Biochemist: One arginine stands out at this site, on a target helix that faces a loop and two helices of the binder. The target is a DUF6934 family protein from Runella sp., possibly just one domain of it.

The target sequence is: MKQPYYDFQASTSQLSFTFDSIGPNGIIPKAVVYSPLYNMADIYNLAFGDMISDEDFDDEVISNNNDRDKVLATVIQTMLVFFETYPNKIVFLTGSTPSRTRLYQIIINREYYTVSEVFEIEGVKNSTREKIVQNKRYDAFLIKLKTIT

The starting minibinder, 94 residues long, is: VDEDELLINDVELLDRYEEEGLNPQLAEEVFEVIDDFEDIIIEEGETGDYEEIINKSIERLSKIKGITEKALELLREAFEKGVEKFKERLEEEQ

The two are predicted to dock like this:
């Protein structure tokens, strides 16, 4: 990882993480949450955003402090910690809107060589999984640890 | 026309935004318009007026708070490239 990231605190289960975004708008608490996806035992939904309370957060905002890349690098680091505890699980990522999902793909594409050293990333299109192709629209992404051979 | 392939090169566009000092936070609202533009081109582009579609998309973008004339210029260039990519796909299918 070549991007700087924020220090964060993990819950005991390693399923929720908090950190403070620090920038022009002051200190903005953020949360990253991995939740079991209903009806899929091995898949966890990844969501992150601004903390509203200890039990809720706004996942419609990535960054309010001109620190989008640093926030996203932090989320990647939380995912490494998640996989230390749950190495055989799959992380499911989709945006709250189609545009948010497209933005996630842009980030994956820009950082592809770095993140692909650690993760295997697939795109989901019409309930079908495939290796991500640039410039193709996907509905969601599936992320797991890369098997080193 | 292959609906799965994007007409707009998002990475290139976002890199141009950053080079010009444009705030990346505006990108989400911009990508809503980009998604709609691509859908309209695919659905209506064989029979539609490309310039009218581009102009309507730019008008939507111009209403975004904080958007600059430079950003609109970059986005119009991206839309024009997207139309050319769509036309190339149509010719390959015929």
């Amino acid at each position: 990882m070549k991007q700087p990231y924020y220090d964060f605190q993990a819950s005991t289960s390693q399923l929720s993480f908090t950190f403070d975004s620090i920038g022009p708008n002051g200190i903005i608490p953020k949360a990253v949450v991995y939740s079991p996806l209903y009806n899929m035992a091995d898949i966890y939904n990844l969501a992150f955003g601004d903390m509203i309370s200890d039990e809720d957060f706004d996942d419609e905002v990535i960054s309010n402090n001109n620190d989008r890349d640093k926030v996203l690098a932090t989320v990647i680091q939380t995912m490494l910690v998640f996989f230390e505890t749950y190495p055989n699980k799959i992380v499911f990522l989709t945006g709250s809107t189609p545009s948010r999902t497209r933005l996630y793909q842009i980030i994956i594409n820009r950082e592809y060589y770095t993140v692909s050293e650690v993760f295997e990333i697939e795109g989901v299109k019409n309930s079908t999984r495939e290796k991500i192709v640039q410039n193709k629209r996907y509905d969601a992404f599936l992320i797991k640890l890369k098997t080193i051979t | 026309v292959d609906e799965d392939e994007l007409l707009i090169n998002d990475v290139e566009l976002l890199d141009r935004y950053e080079e010009e000092g444009l705030n990346p936070q505006l990108a989400e609202e911009v990508f809503e318009v980009i998604d709609d533009f691509e859908d309209i081109i695919i659905e209506e582009g064989e029979t539609g007026d490309y310039e009218e579609i581009i102009n309507k998309s730019i008008e939507r973008l111009s209403k975004i708070k904080g958007i600059t004339e430079k950003a609109l210029e970059l986005l119009r260039e991206a839309f024009e490239k997207g139309v050319e990519k769509f036309k190339e796909r149509l010719e390959e299918e015929q």

What surrounds that arginine?

Structural biologist: It is the target's Arg102, and at the start it forms salt bridges with the binder's Asp10, Asp35 and Glu38. The site is strongly basic, with Arg68, Arg100, Arg110 and Arg137 around a hydrophobic patch at Leu103 and Ile106. All structures and binding outcomes here are computed predictions, not experimental measurements. Residues we discuss with numbers under 40 are the binder's, and those from 60 upward are the target's. Each variant is built on the best design so far, the incumbent, and compared with it.

Biochemist: What happens with D10L, F31Y and D39R together?

Structural biologist: The variant ranks far worse. In the starting design, Asp10 pairs with Arg102, Phe31 rests against Ile106, and Asp39 pairs with Arg137. The variant has no reliable placement on the target. Losing acids and adding a positive charge plausibly suits this basic surface poorly, but the substitutions cannot be judged separately.

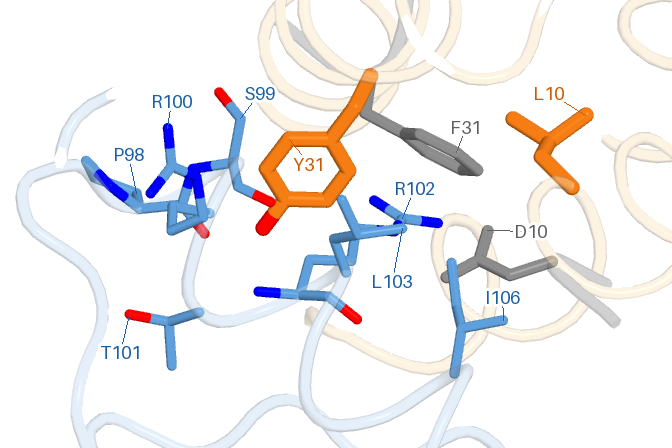
F31Y and D10L near the target's Arg102, Leu103 and Ile106, with the variant laid onto the earlier pose, old side chains gray, new ones orange and target residues blue. Each close-up shows one of several predicted models, with close polar atoms joined by dashes; the text follows the consensus of the predictions, so the two can differ.

Biochemist: And E18R, in the binder's first helix?

Structural biologist: Predicted affinity falls. Glu18 forms salt bridges with Arg68 and Arg110, so an arginine there would presumably be repelled by both. The new complex is too uncertain to confirm that.

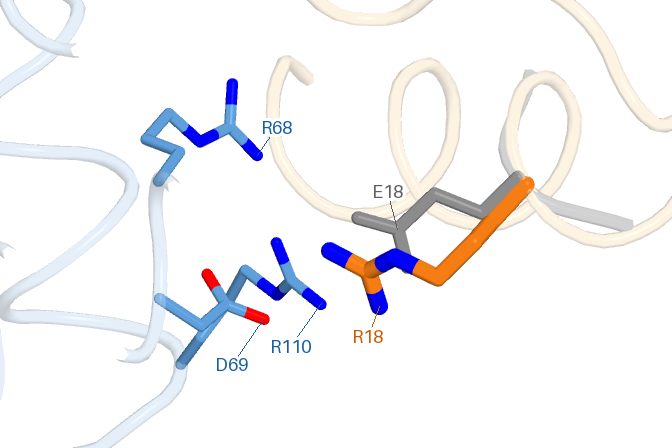
E18R, laid onto the earlier pose, with the target's Arg68, Asp69 and Arg110.

Biochemist: How do E5H, E28A and E32H fare as a set?

Structural biologist: They are inferior by the score. Glu5 only grazes Asn135 and Lys136, and Glu32 only grazes Ser99, whereas Glu28 pairs with Arg100 and lies against Leu103. Glu28 has the most to lose, but with simultaneous changes and no dependable pose, the cause stays open.

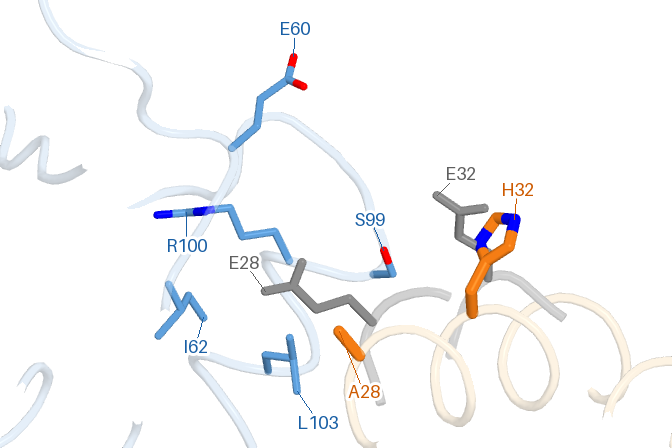
E28A and E32H with the target's Ser99, Arg100 and Leu103.

Biochemist: What about L6I, in the loop near the binder's N-terminus?

Structural biologist: It ranks worse, so the starting design remains the incumbent. Leu6 nestles among Arg102, Asn135, Lys136 and Arg137, and its backbone hydrogen-bonds to that of Asn135. Isoleucine is equally hydrophobic but branches nearer the backbone. This variant cannot be placed with confidence, so contacts offer no explanation.

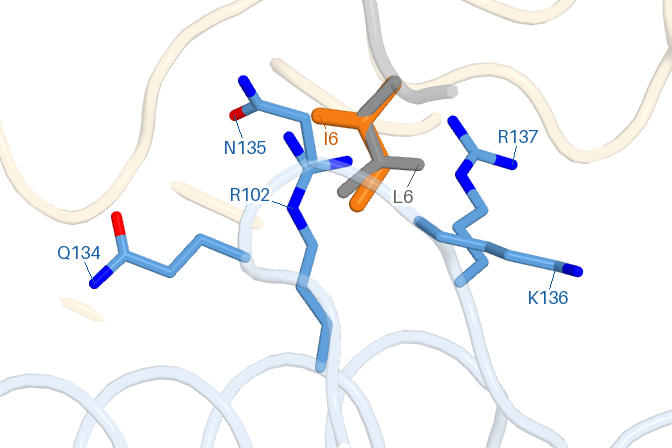
L6I beside the target's Arg102 and the stretch from Gln134 to Arg137.

Biochemist: Suppose E18D, F31W and D35M are combined.

Structural biologist: Predicted affinity rises sharply, and this variant becomes the incumbent. Asp18 keeps the salt bridge to Arg68, though not the one to Arg110. Trp31 spreads across Arg102, Leu103 and Ile106, where phenylalanine engages only Ile106. Met35 gives up the salt bridges to Arg102 and Arg137, but lies against both, along with Pro98 and Ser99, and makes a backbone hydrogen bond to Arg137.

Elsewhere, Leu14 meets Arg68, Ala27 meets Leu103, and Glu28 gains a backbone hydrogen bond to Ser99. Broader nonpolar contact is a plausible cause, since arginine has a hydrocarbon stem as well as a charged tip, but this comparison credits no single substitution.

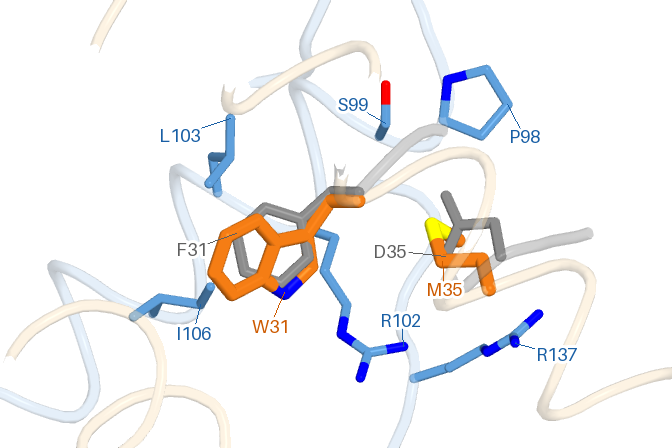
D35M and F31W with the target's Pro98, Ser99, Arg102, Leu103, Ile106 and Arg137.

Biochemist: What does E28Q do in the second helix?

Structural biologist: That variant is far inferior by the score. In the incumbent, Glu28 hydrogen-bonds to Thr97 and Ser99 and forms a salt bridge with Arg100. Glutamine keeps the shape without the charge, but its pose is unresolved, and one substitution cannot establish that charge is what this position needs.

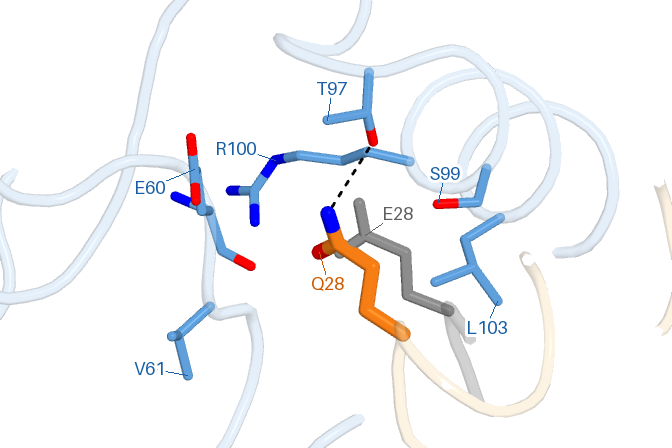
E28Q with the target's Thr97, Ser99, Arg100 and Leu103.

Biochemist: And I34V, further along that helix?

Structural biologist: The ranking is essentially unchanged, and the incumbent stays. Isoleucine and valine both just brush Arg102, so the missing methyl group probably matters little to the interface.

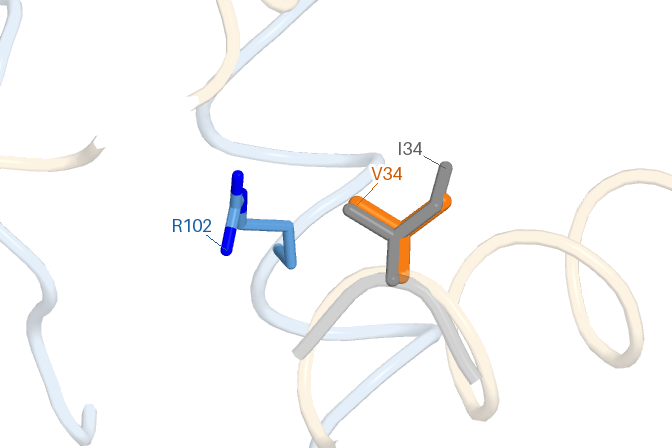
I34V beside the target's Arg102.

Biochemist: Where do L6M, D10F and D15R take the design?

Structural biologist: To a steep fall in predicted affinity. They replace the leucine tucked against the target's loop, the acid paired with Arg102, and Asp15, which in the incumbent pairs with Arg110. No trustworthy pose emerges. Poorer charge matching is a reasonable guess, though each substitution's share is unknown.

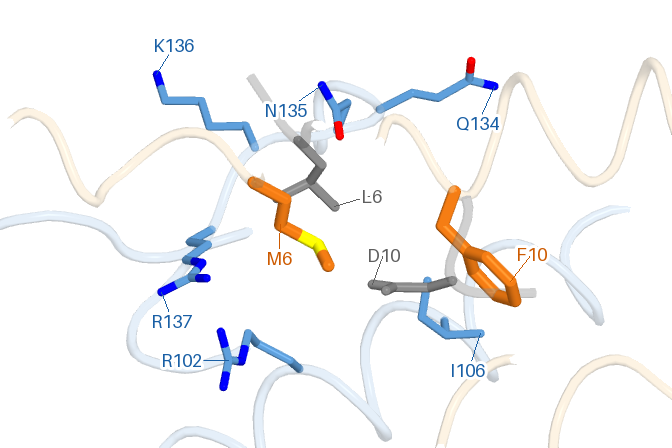
L6M and D10F with the target's Arg102, Ile106 and Gln134 through Arg137.

Biochemist: What if M35D restores the original residue there?

Structural biologist: It ranks worse, so methionine stays. Aspartate recovers the salt bridges to Arg102 and Arg137 but loses the fit against Pro98 and Ser99. Ala27's contact with Leu103 and Glu28's backbone bond to Ser99 also go, although Leu14 reaches Arg110. This isolates Met35 as a contributor. I infer that filling this spot is worth more than another charge pair, which must compete with water.

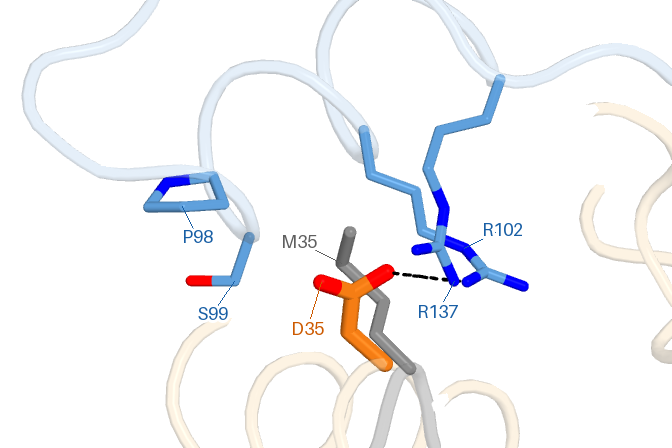
M35D with the target's Pro98, Ser99, Arg102 and Arg137.

Biochemist: How does D18H compare?

Structural biologist: By the score it is much inferior. Asp18 pairs with Arg68, while histidine finds no lasting partner. Leu14 also leaves Arg68, and Val11 and Asp15 lose Arg110, against a new backbone hydrogen bond from Ile8 to Arg102. Taken with E18R, this suggests that an acid at 18 holds this part of the first helix to the target.

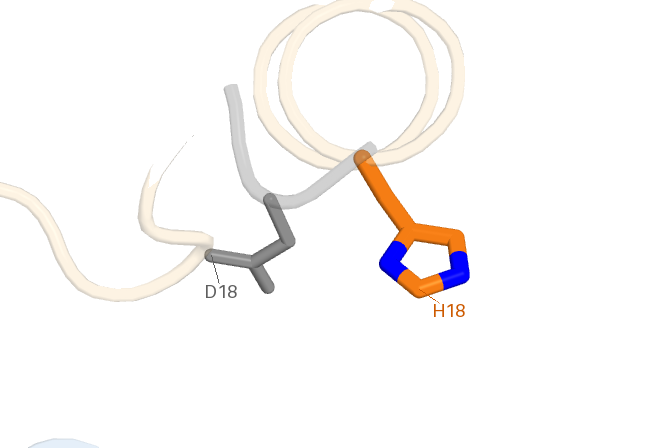
D18H, with the old binder laid onto the new pose and no target residue near enough to be drawn.

Biochemist: What comes of A27L, in the second helix?

Structural biologist: Predicted affinity rises, and Leu27 is carried forward in the new incumbent. Alanine touches only Leu103, while leucine keeps that contact and extends to Arg68. The larger side chain probably fills spare room beside the hydrophobic patch.

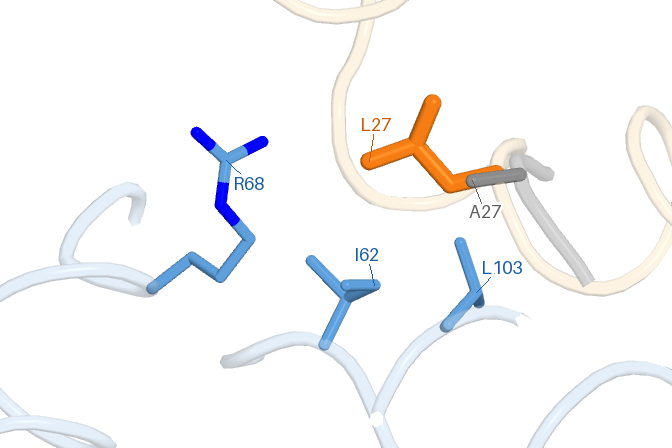
A27L with the target's Ile62, Arg68 and Leu103.

Biochemist: And D10R on its own?

Structural biologist: It ranks much worse. Asp10 sits against Ile106 and pairs with Arg102. The variant has no convincing docked arrangement, but putting a positive charge beside Arg102 would be expected to turn attraction into repulsion.

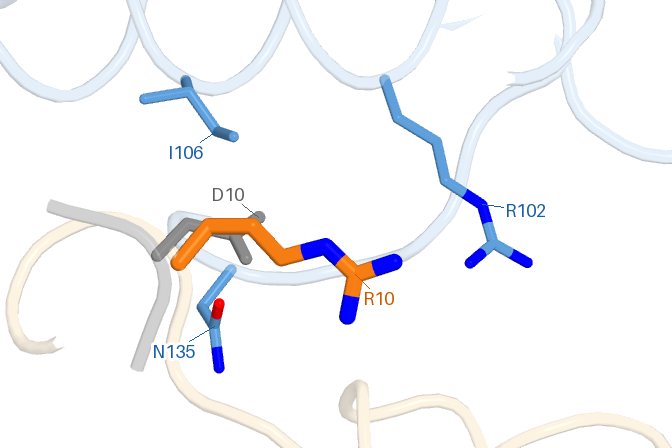
D10R with the target's Arg102, Ile106 and Asn135.

Biochemist: What about D10E at the same position?

Structural biologist: Glutamate is inferior by the score. It preserves the salt bridge and the contacts with Arg102 and Ile106, yet Met35 loses its backbone hydrogen bond to Arg137. The extra methylene may shift the fit around Arg102, which would mean that length matters here as well as charge.

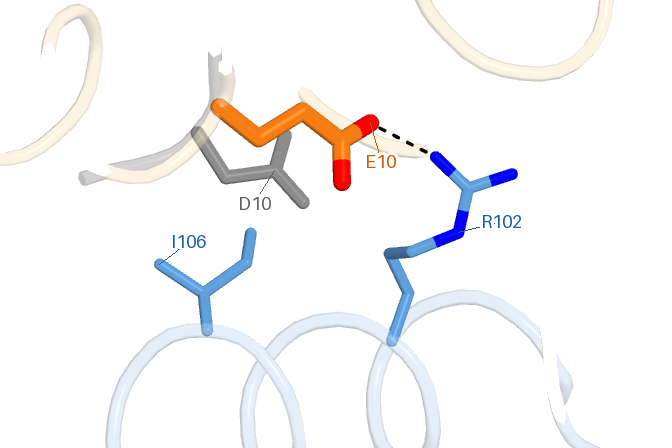
D10E with the target's Arg102 and Ile106.

Biochemist: How does the combination of D15A, E28K and M35Y do?

Structural biologist: Predicted affinity falls a long way. The acids facing Arg110 and Arg100 are removed, lysine brings a like charge toward Arg100, and a rigid ring replaces the flexible methionine by Pro98. Any of these could hurt, and the complex is too poorly defined to say which does.

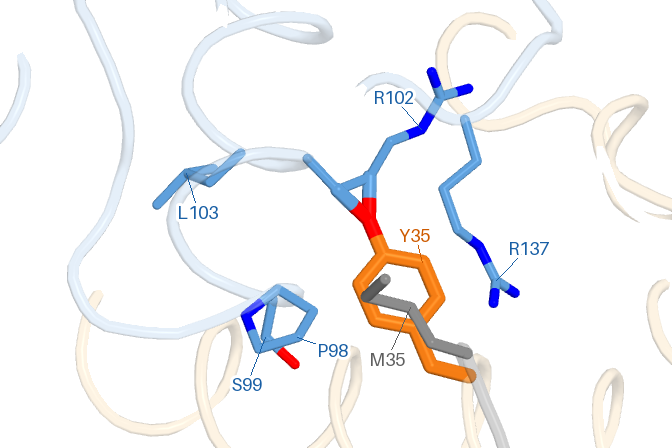
M35Y with the target's Pro98, Ser99, Arg102 and Arg137.

Biochemist: And E28H alone?

Structural biologist: It ranks about level with the incumbent, which is retained. Histidine keeps the backbone bond to Ser99 and the contact with Arg100, but lacks the salt bridge and the hydrogen bond to Thr97. Met35's backbone bond to Arg137 goes too. A negative charge at 28 therefore seems dispensable, and the contacts do not explain why histidine is tolerated when glutamine is not.

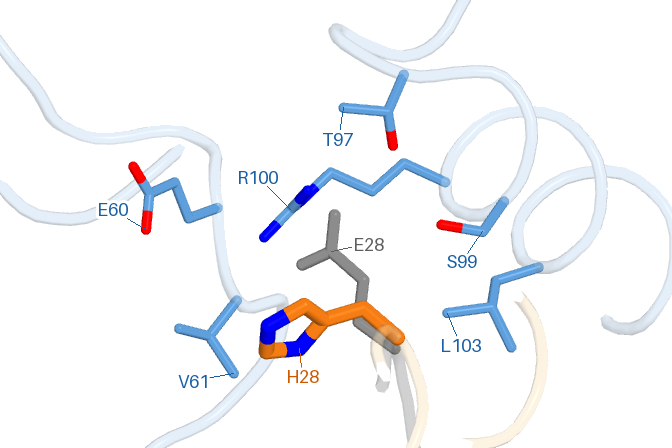
E28H with the target's Thr97, Ser99, Arg100 and Leu103.

Biochemist: What is the effect of D10S?

Structural biologist: A large fall in predicted affinity. Serine still touches Ile106 and hydrogen-bonds to Arg102, but the salt bridge is gone, as is Met35's backbone bond to Arg137. A neutral hydrogen bond apparently cannot stand in for the carboxylate. Every replacement at 10 fits a preference for a short acid.

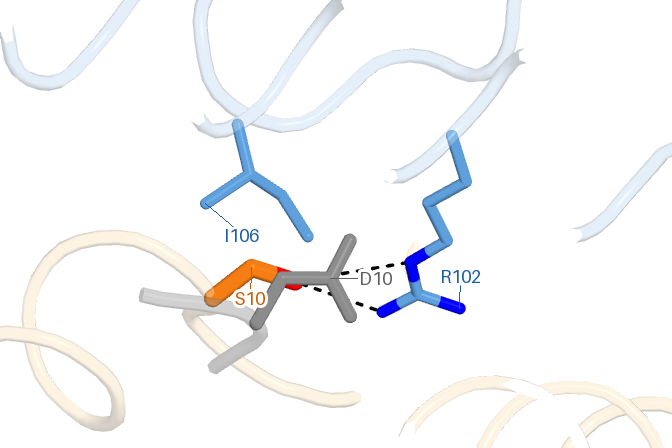
D10S with the target's Arg102 and Ile106.

Biochemist: What does L6I do on the present incumbent?

Structural biologist: Here it is superior by the score and is kept. Isoleucine has the same neighbors as leucine, Arg102 and Asn135 through Arg137, and the same backbone bond to Asn135. Elsewhere, a salt bridge that Asp18 makes with Arg110 in the preceding incumbent is lost. These contacts do not account for the gain. The same substitution ranks worse on the starting design, so its effect seems to depend on the rest of the binder.

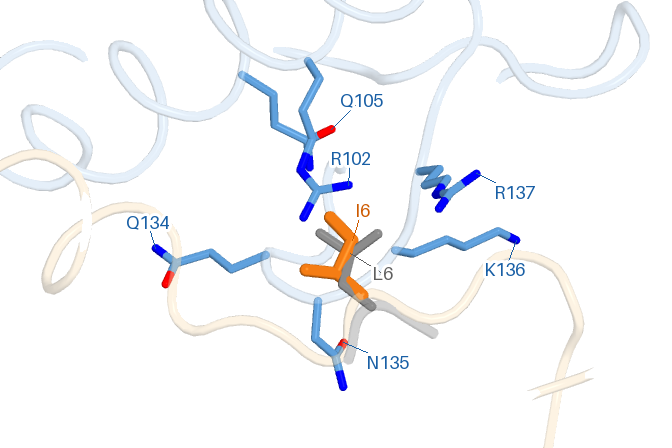
L6I with the target's Arg102, Gln105 and Gln134 through Arg137.

Biochemist: Which design comes out best overall?

Structural biologist: The one carrying L6I, E18D, A27L, F31W and D35M. It ranks far better than the start, and its interface is predicted with confidence.

Its sequence is: VDEDEILINDVELLDRYDEEGLNPQLLEEVWEVIMDFEDIIIEEGETGDYEEIINKSIERLSKIKGITEKALELLREAFEKGVEKFKERLEEEQ

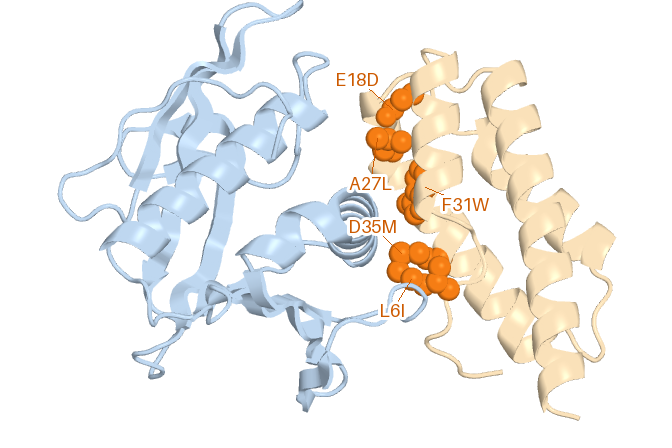
The whole final complex, with the target pale blue, the binder pale orange and side chains that differ from the start as orange spheres.

Biochemist: So what does this target want from a binder?

Structural biologist: The predictions favor a nonpolar center bordered by well-placed acids. The center has leucine at 27 against the target's Leu103, methionine at 35 by Pro98 and Ser99, and tryptophan at 31 across Arg102, Leu103 and Ile106, though the tryptophan is never tested alone. A branched hydrophobic residue at 6 sits against the target's loop around Asn135, with the choice of leucine or isoleucine depending on context.

The best-supported acids are aspartate at 10, facing Arg102, and one at 18, facing Arg68. Asp4 with Lys125, Glu38 with Arg102 and Arg137, and Asp39 with Arg137 complete the border, though their individual worth is untested. Position 28, by Arg100, accepts glutamate or histidine but not glutamine, and 34 tolerates valine.

The predictions disfavor positive charges facing the target's arginines, neutralizing 10 or 18, and lengthening the acid at 10. They also disfavor an acid at 35, where methionine ranks better even with arginines on hand to pair with.